The target is a bacterial transcriptional regulator of the XRE family, or possibly one domain of it. The binder, an antibody Fv, occupies a largely helical site that extends into adjoining loops.

Target sequence: MKLYGYRGKSNISGLRIRQARVKRKFSQEDLAKKLQLIGLDITQKTISNIENGNRIVPDYELQFYAKVLQVGILWLLGMTDDKS

Starting Fv: VH: DVQLQESGPSLVKPSQTLSLTCSVTGDSKTNGVKSWIRKFPGNRLEYMGYVFDDGDGGYNPSLKSRISITRDTSKNQYYLDLNSVTTEDTATYYCANSANQYWGQGTLVTVSA VL: DIVLTQSPATLSVTPGNSVSLSCRASQSDVIFYHWYQQKSHESPRLLIKYDSILVSGIPSRFSGSGSGTDFTLSINSVETEDFGMYFCQQVGSDLPTFGGGTKLEIK

In silico complex, binder last:
Amino acid sequence: MKLYGYRGKSNISGLRIRQARVKRKFSQEDLAKKLQLIGLDITQKTISNIENGNRIVPDYELQFYAKVLQVGILWLLGMTDDKS
Amino acid sequence: DVQLQESGPSLVKPSQTLSLTCSVTGDSKTNGVKSWIRKFPGNRLEYMGYVFDDGDGGYNPSLKSRISITRDTSKNQYYLDLNSVTTEDTATYYCANSANQYWGQGTLVTVSA
Amino acid sequence: DIVLTQSPATLSVTPGNSVSLSCRASQSDVIFYHWYQQKSHESPRLLIKYDSILVSGIPSRFSGSGSGTDFTLSINSVETEDFGMYFCQQVGSDLPTFGGGTKLEIK
């Protein structure tokens, strides 16, 4: 069992991060580069681990994903079906 | 600690190419994008462009016809070439890392006949 | 191109007083604002990142606030080491840009 697990995953936002990325036609490398340009030093490998639910997503990272992927934080967390 | 240092000529004649090198030392695993930024006399800053380690990058549209930013990742060095310079290109040139968290000391380049 | 307009261009202040420096964007599609201090013969120093986050090691008298296109750097009880140039920077999906700067000087 993972120390920070929730329903067998290390995060709850990874699935929707992937969905938003694919909809924008970004590769995982494209997303990583866009995040690096705004100040989040993150690799393609880390994006993959996040999307598969294998890496914790600290709360301060959510605003970066939301802004680059142009979705709301509540949507990333699965708390609404409204992407804004 | 990441350290960046600019090197190159301090004087360049008009119409020549300005070529600068950024040498990066320290923990290269934390290095994100590398940027070139310049500060004009009168204290205005201009973001010139950036490069990733795989050679992908982007340039300020005002410089796009004259600028090239490249790298040699085996030497952890990043290069600025600015073609066809004029006296208006006189500035202090900085390289920066990690979305401009870490800056070099800057190098003053004067463009003068 | 996103233009950042900083005002005032020069701000004269007596140490101990508080000041606010303005940064206004020409468009609302900026992702984050950063604030830098630059003293003579030094490289710029990051003070505030991601709109309002104080960088580790920067005194708590500095703060950033704002929304949309209007952002402010506040300095409570200015100290003599605070004099110098201050720049805002925007980052987004396009190339980062800097404001024109505000010179903070002793009154």

HC and LC mark residues of the binder's heavy and light chains, and unprefixed residues belong to the target. Numbering is sequential along each chain and follows no antibody scheme. All structures are computed, as is every judgment that a mutation strengthens, weakens or preserves binding; nothing is measured.

At the outset, HC Val33, HC Tyr50 and HC Phe52 gather around Leu37, while HC Asp54 and HC Asp56 form salt bridges with Lys33, and HC Ser98 hydrogen-bonds to Asp41. LC Ile31, LC Phe32 and LC Val91 cover Ile38, with LC Phe32 also reaching Gln63, Phe64 and Lys67. Each variant is built on, and compared with, the best design so far, called the template.

## Variant 1

By the model's reckoning, LC p.Tyr50Arg + LC p.Gly92Phe is a weaker binder than the template. In CDR-L2, LC Tyr50 lies against Gly39 and Phe64 and hydrogen-bonds to the Gly39 backbone. Arginine keeps the Phe64 contact but bonds to the Ile38 backbone instead. In CDR-L3, LC Gly92 grazes Ile38, whereas phenylalanine finds no stable partner. Packing on Leu37, Ile38 and Gln63 thins elsewhere, suggesting a poorer overall fit.

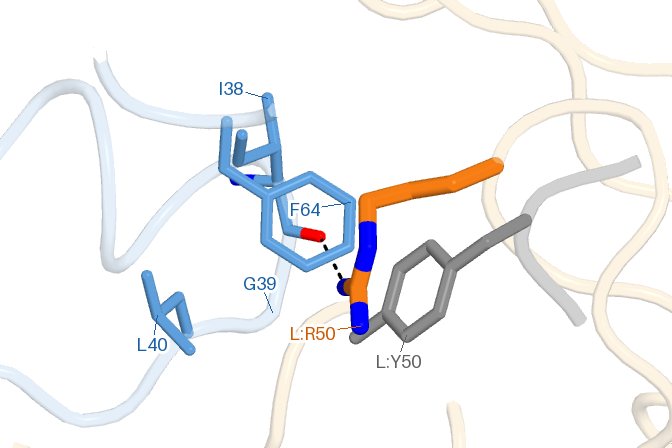
LC p.Tyr50Arg beside Ile38, Gly39 and Phe64, with the old side chain gray, the new one orange and target residues blue. Dashes in these pictures mark polar contacts in a single prediction; the text counts only contacts that most of the models share.

## Variant 2

Computationally, the binder carrying LC p.Ile53Met + LC p.Gly92Phe compares unfavorably with the template. LC Ile53 has no lasting contact, and methionine only skims Gln63. LC Phe92 again finds no partner, and LC Ile31 again leaves Ile38. New polar links, including a salt bridge from LC Asp51 to Lys67, apparently do not compensate.

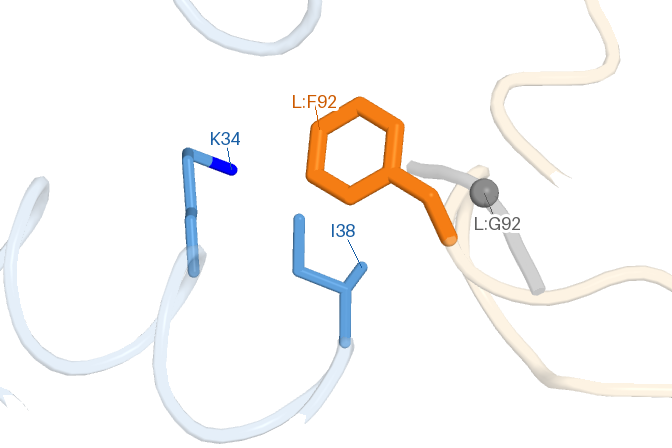
LC p.Gly92Phe with Lys34 and Ile38.

## Variant 3

According to the structural model, HC p.Gly32Arg + HC p.Asp54Glu increases binding to the target. Where glycine in CDR-H1 hardly reaches Gln36 and Asp41, HC Arg32 rests against both and against Thr43, and its backbone hydrogen-bonds to Asp41. In CDR-H2, HC Glu54 exchanges the Lys33 salt bridge for packing and stays near the like-charged Glu29. The wider coverage by arginine plausibly helps, although neither mutation is tested alone. Both are carried into the new template.

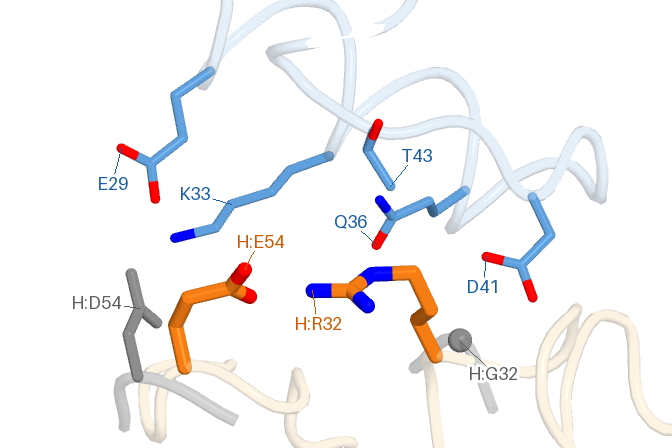
HC p.Gly32Arg + HC p.Asp54Glu with Glu29, Lys33, Gln36, Asp41 and Thr43.

## Variant 4

HC p.Asn31Gln + LC p.Tyr50Ser seems to diminish predicted affinity. The backbone hydrogen bond from HC Asn31 to Asp41 fades to a faint contact. LC Ser50, much shorter than tyrosine, loses the Gly39 hydrogen bond and only brushes Phe64. Each chain thus gives up an anchor, and either loss could account for the decline.

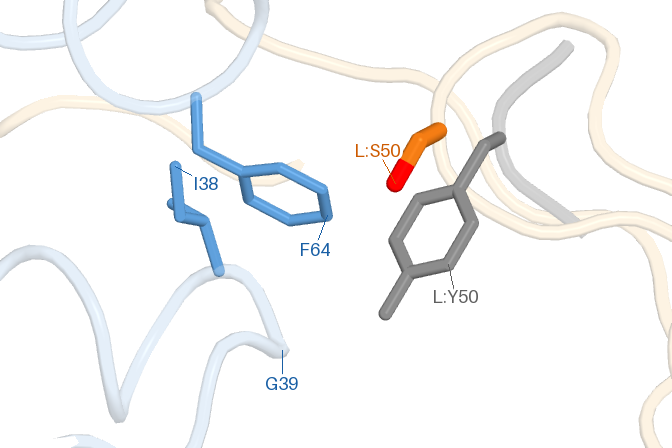
LC p.Tyr50Ser with Ile38, Gly39 and Phe64.

## Variant 5

The substitution set HC p.Arg32Glu + LC p.Phe32Ile underperforms the template by a wide computed margin. HC Glu32 retains only a trace of contact with Gln36, perhaps because Asp41 repels its negative charge. In CDR-L1, LC Phe32 spans Gln63, Phe64 and Lys67, but the smaller, branched isoleucine reaches only Phe64. The binder shifts, and neighboring LC Ile31 loses its packing on Ile38 and Val68 and its bond to Lys67.

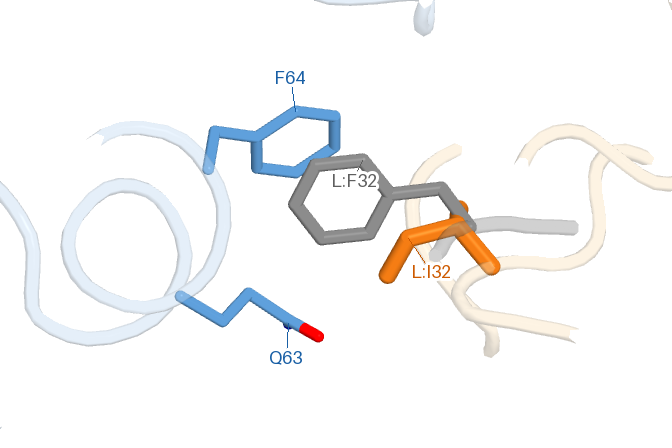
LC p.Phe32Ile with Gln63 and Phe64, the template superimposed on the variant's pose.

## Variant 6

Within the binding loops, HC p.Asn31Ser + HC p.Arg32Ser + LC p.Gly92Tyr strongly disfavors predicted binding. The mutations shorten the CDR-H1 residues that engage Asp41 and add a large ring near Ile38. The model cannot place this variant reliably on the target, so no new contacts are available to explain the result.

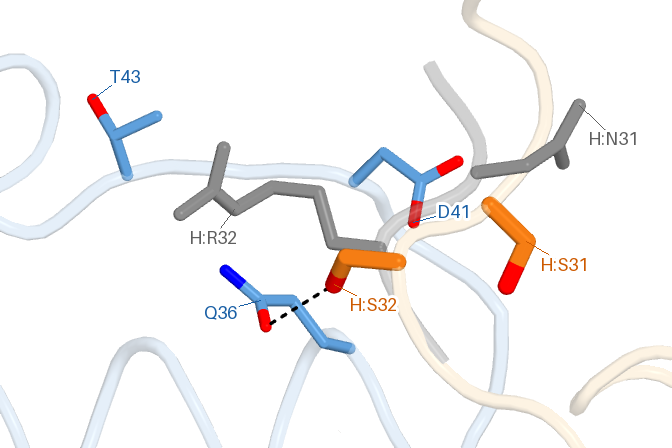
HC p.Asn31Ser + HC p.Arg32Ser with Gln36, Asp41 and Thr43.

## Variant 7

By the model's reckoning, HC p.Arg32Ser + LC p.Tyr33Leu is about as good a binder as the template, which is retained. Serine reduces the arginine's contacts to light touches on Gln36 and Asp41, while HC Asn31 takes over the packing on Thr43. Neither residue at LC position 33 steadily engages the target. The arginine therefore appears dispensable in this setting, possibly because its neighbor compensates.

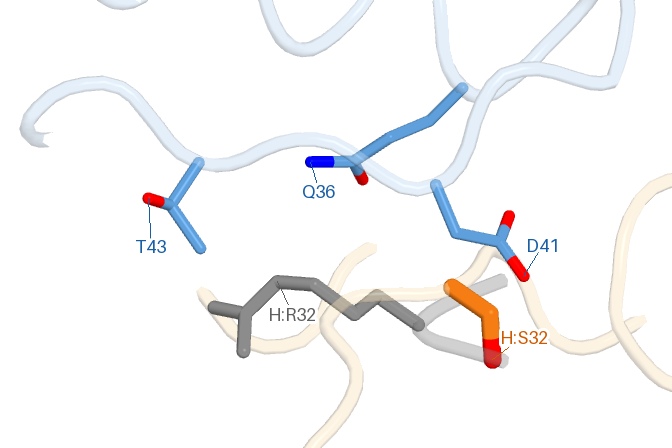
HC p.Arg32Ser with Gln36, Asp41 and Thr43.

## Variant 8

Computationally, the binder carrying HC p.Glu54Gln + LC p.Tyr50Met binds far less favorably than the template. Glutamine removes the like charge near Glu29 but also the packing on Lys33. Methionine lies against Gln63 and Phe64, yet it lacks a hydroxyl and the Gly39 hydrogen bond disappears. LC Ile31 also loses its Lys67 bond and Val68 packing. These losses seem to outweigh gains such as a salt bridge between HC Arg32 and Asp41.

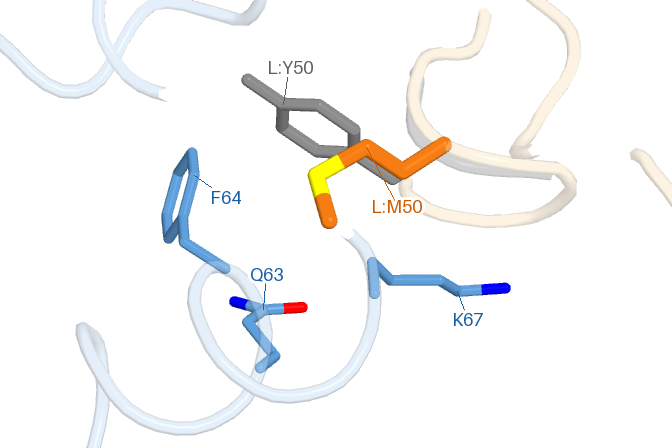
LC p.Tyr50Met with Gln63, Phe64 and Lys67, the template superimposed on the variant's pose.

## Variant 9

According to the structural model, HC p.Tyr50Phe + LC p.Phe32His + LC p.Val91Ile sharply decreases binding. HC Phe50 and LC Ile91 preserve their predecessors' contacts with Leu37 and Ile38, respectively. LC His32 meets Ile38 and Lys67 but gives up Gln63 and Phe64, suggesting that a smaller, more polar ring suits this patch poorly. HC Val33 and LC Pro96 also leave Leu37, so the cause may be shared.

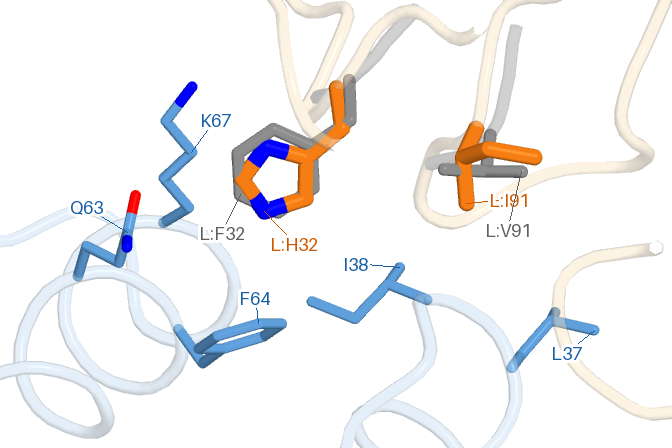
LC p.Phe32His + LC p.Val91Ile with Leu37, Ile38, Gln63, Phe64 and Lys67.

## Variant 10

HC p.Thr30Ser + HC p.Arg32Ser + HC p.Gly57Thr appears to lower modelled affinity. HC position 30 still only grazes Asp41, and HC position 57 still has no stable contact. HC Ser32 packs against Gln36 and hydrogen-bonds to Asp41 but misses Thr43. Elsewhere, HC Glu54 gains a Lys33 salt bridge and LC Pro96 leaves Leu37. Since variant 7 tolerates the same serine, the contacts offer no clear explanation.

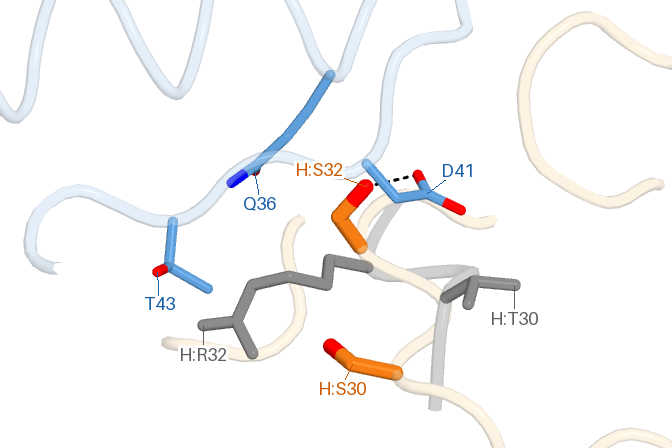
HC p.Thr30Ser + HC p.Arg32Ser with Gln36, Asp41 and Thr43.

## Variant 11

The pair HC p.Phe52Leu + HC p.Ser98Asn is computed to underperform the template. Leucine keeps the ring's contact with Lys33, while asparagine in CDR-H3 loses serine's marginal contacts with Gln36 and Asp41. The cost may be indirect, as HC Glu54 no longer rests on Lys33 and LC Ile31 loses its backbone bond to Lys67.

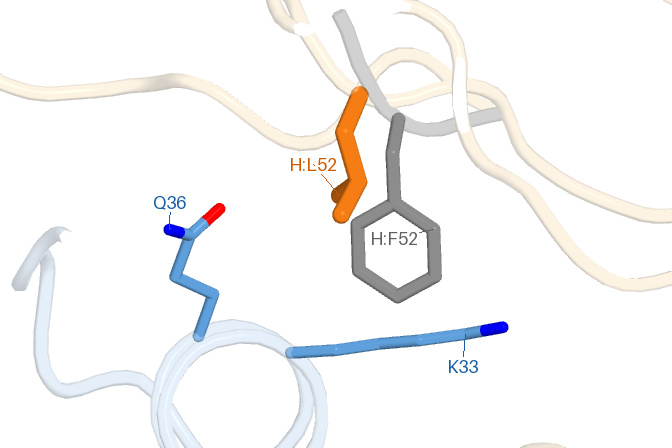
HC p.Phe52Leu with Lys33 and Gln36.

## Variant 12

In CDR-H1 and CDR-L3, HC p.Arg32Ser + LC p.Gly92Ser disfavors predicted binding. HC Ser32 hydrogen-bonds to Gln36 and Asp41 but lacks the arginine's packing. LC Ser92 merely skims Leu37 and Ile38, adding little over glycine, and LC Pro96 comes away from Leu37. Comparison with variant 7 hints that even a small side chain is unwelcome at LC position 92, though it does not isolate that effect.

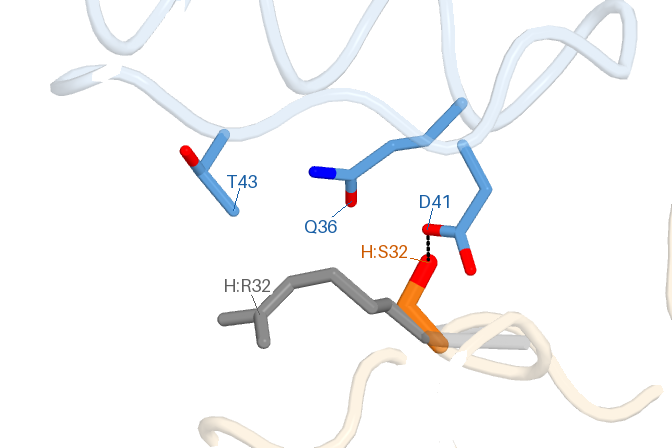
HC p.Arg32Ser near Gln36, Asp41 and Thr43.

## Variant 13

By the model's reckoning, HC p.Tyr50Leu + LC p.Ser93Gly binds more weakly than the template. Leucine, like tyrosine, contacts Leu37, but glycine loses serine's slight touch on that residue, and HC Val33 withdraws from it too. CDR-L1 also loses its backbone bond to Lys67 and packing on Gln63. A looser enclosure of Leu37 is one plausible cause.

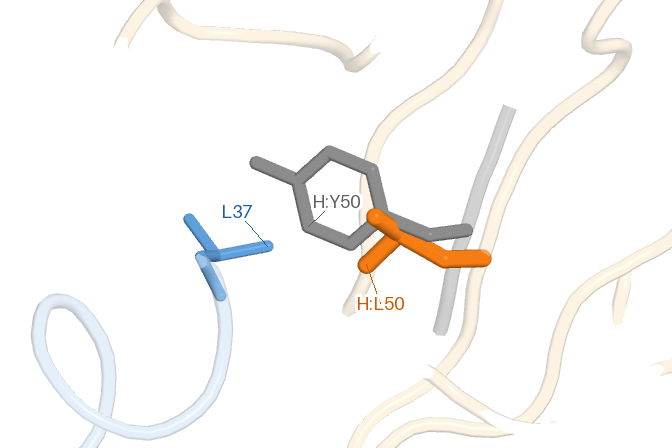
HC p.Tyr50Leu with Leu37.

## Variant 14

Computationally, the binder carrying HC p.Ser98Leu + LC p.Val30Leu + LC p.Val91Thr binds more favorably than the template. LC Val30 has no stable contact, but the longer leucine reaches Gln70. LC Thr91, similar in shape to valine, stays against Ile38, while HC Leu98 gives up serine's faint contacts. The pose shifts: HC Glu54 forms a salt bridge with Lys33, HC Phe52 meets Gln36, and HC Arg32 trades packing on Gln36 and Thr43 for a hydrogen bond to Gln36. The gain may reflect this reseating as much as any single side chain. All three mutations enter the template.

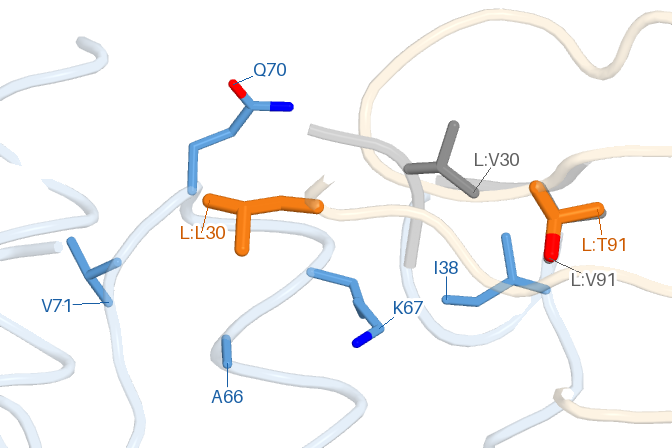
LC p.Val30Leu + LC p.Val91Thr with Ile38, Lys67, Gln70 and Val71, the preceding design superimposed on the variant's pose.

## Variant 15

According to the structural model, LC p.Phe32Met + LC p.Asp94Glu greatly decreases binding. In the template, LC Phe32 sits among Ile38, Gln63, Phe64 and Lys67, whereas LC Asp94 has no steady partner. Replacing the rigid ring with a flexible chain is thus the likelier cause, but the variant's placement is too uncertain to show new contacts.

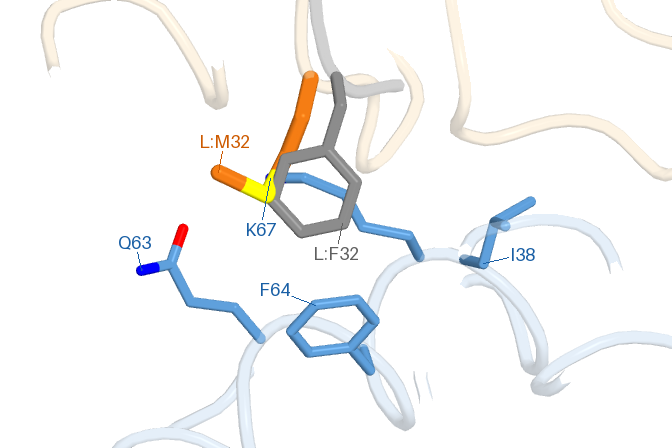
LC p.Phe32Met with Ile38, Gln63, Phe64 and Lys67, the variant superimposed on the template's pose.

## Variant 16

HC p.Ala99Pro + LC p.Gly92Tyr seems to diminish predicted affinity markedly. Both original residues touch the target only lightly, whereas proline packs against Gly39 and tyrosine hydrogen-bonds to Gln70. However, the links from HC Arg32 to Gln36, HC Glu54 to Lys33 and LC Ser93 to Lys34 lose their polar bonds. Accommodating the new residues may therefore cost more across the interface than it gains locally.

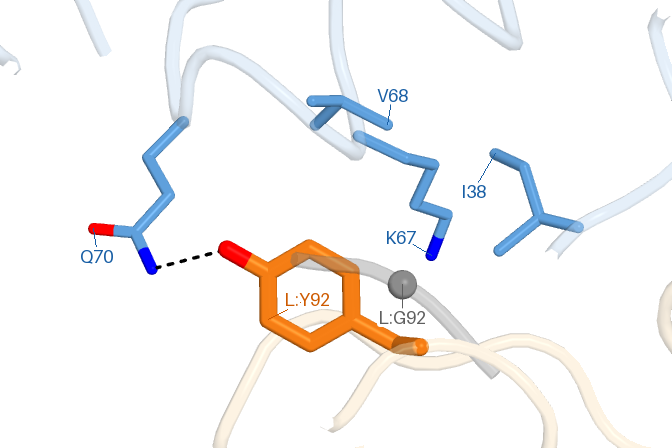
LC p.Gly92Tyr with Ile38, Lys67, Val68 and Gln70.

## Variant 17

The set LC p.Ile31Gln + LC p.Phe32Tyr falls far below the template in predicted binding. LC Gln31 makes a backbone hydrogen bond to Lys67, which isoleucine only grazes. LC Tyr32 keeps the ring's packing on Ile38, Phe64 and Lys67 and now hydrogen-bonds to Gln63. Yet the binder shifts and loses the same polar bonds as variant 16. Making room for the hydroxyl may displace it, although the glutamine could also contribute.

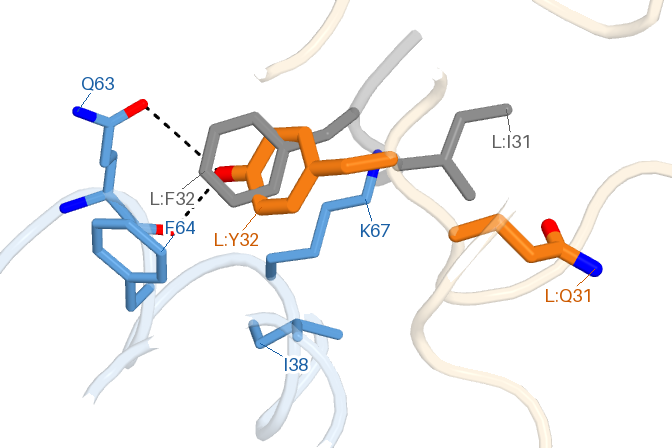
LC p.Ile31Gln + LC p.Phe32Tyr with Ile38, Gln63, Phe64 and Lys67.

## Final design and target preferences

The best design is variant 14, which is predicted to bind far better than the starting Fv. It carries HC p.Gly32Arg + HC p.Asp54Glu + HC p.Ser98Leu + LC p.Val30Leu + LC p.Val91Thr, and its interface is modelled with confidence.

Final Fv: VH: DVQLQESGPSLVKPSQTLSLTCSVTGDSKTNRVKSWIRKFPGNRLEYMGYVFDEGDGGYNPSLKSRISITRDTSKNQYYLDLNSVTTEDTATYYCANLANQYWGQGTLVTVSA VL: DIVLTQSPATLSVTPGNSVSLSCRASQSDLIFYHWYQQKSHESPRLLIKYDSILVSGIPSRFSGSGSGTDFTLSINSVETEDFGMYFCQQTGSDLPTFGGGTKLEIK

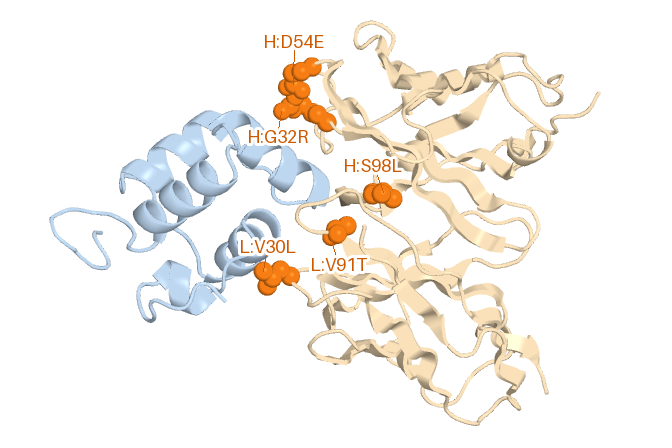
The final complex, with the target pale blue, the binder pale orange and side chains that differ from the start as orange spheres.

The predictions favor a binder that covers the hydrophobic Leu37, Ile38 and Phe64 and secures the surrounding polar residues. Because every variant combines mutations, preferences at single positions remain inferences. The clearest is phenylalanine at LC position 32, bridging Ile38 and the helix bearing Phe64. Tyrosine is favored at LC position 50, where it combines Phe64 packing with a hydrogen bond to the target backbone. HC Tyr50 and HC Val33 cover Leu37, HC Phe52 lies across Lys33 and Gln36, and the compact LC Thr91 meets Ile38.

At the rim, the favored design has acidic side chains at HC positions 54 and 56 for Lys33, and leucine at LC position 30 for Gln70. LC Ser93 hydrogen-bonds to Lys34 and Val68. Arginine at HC position 32 engages Gln36, though serine is tolerated there in one combination.

The predictions argue against replacing the interface aromatics, even conservatively, against adding a side chain at LC Gly92, and against an acidic residue at HC position 32. They also disfavor new local hydrogen bonds that come at the expense of contacts elsewhere in the interface.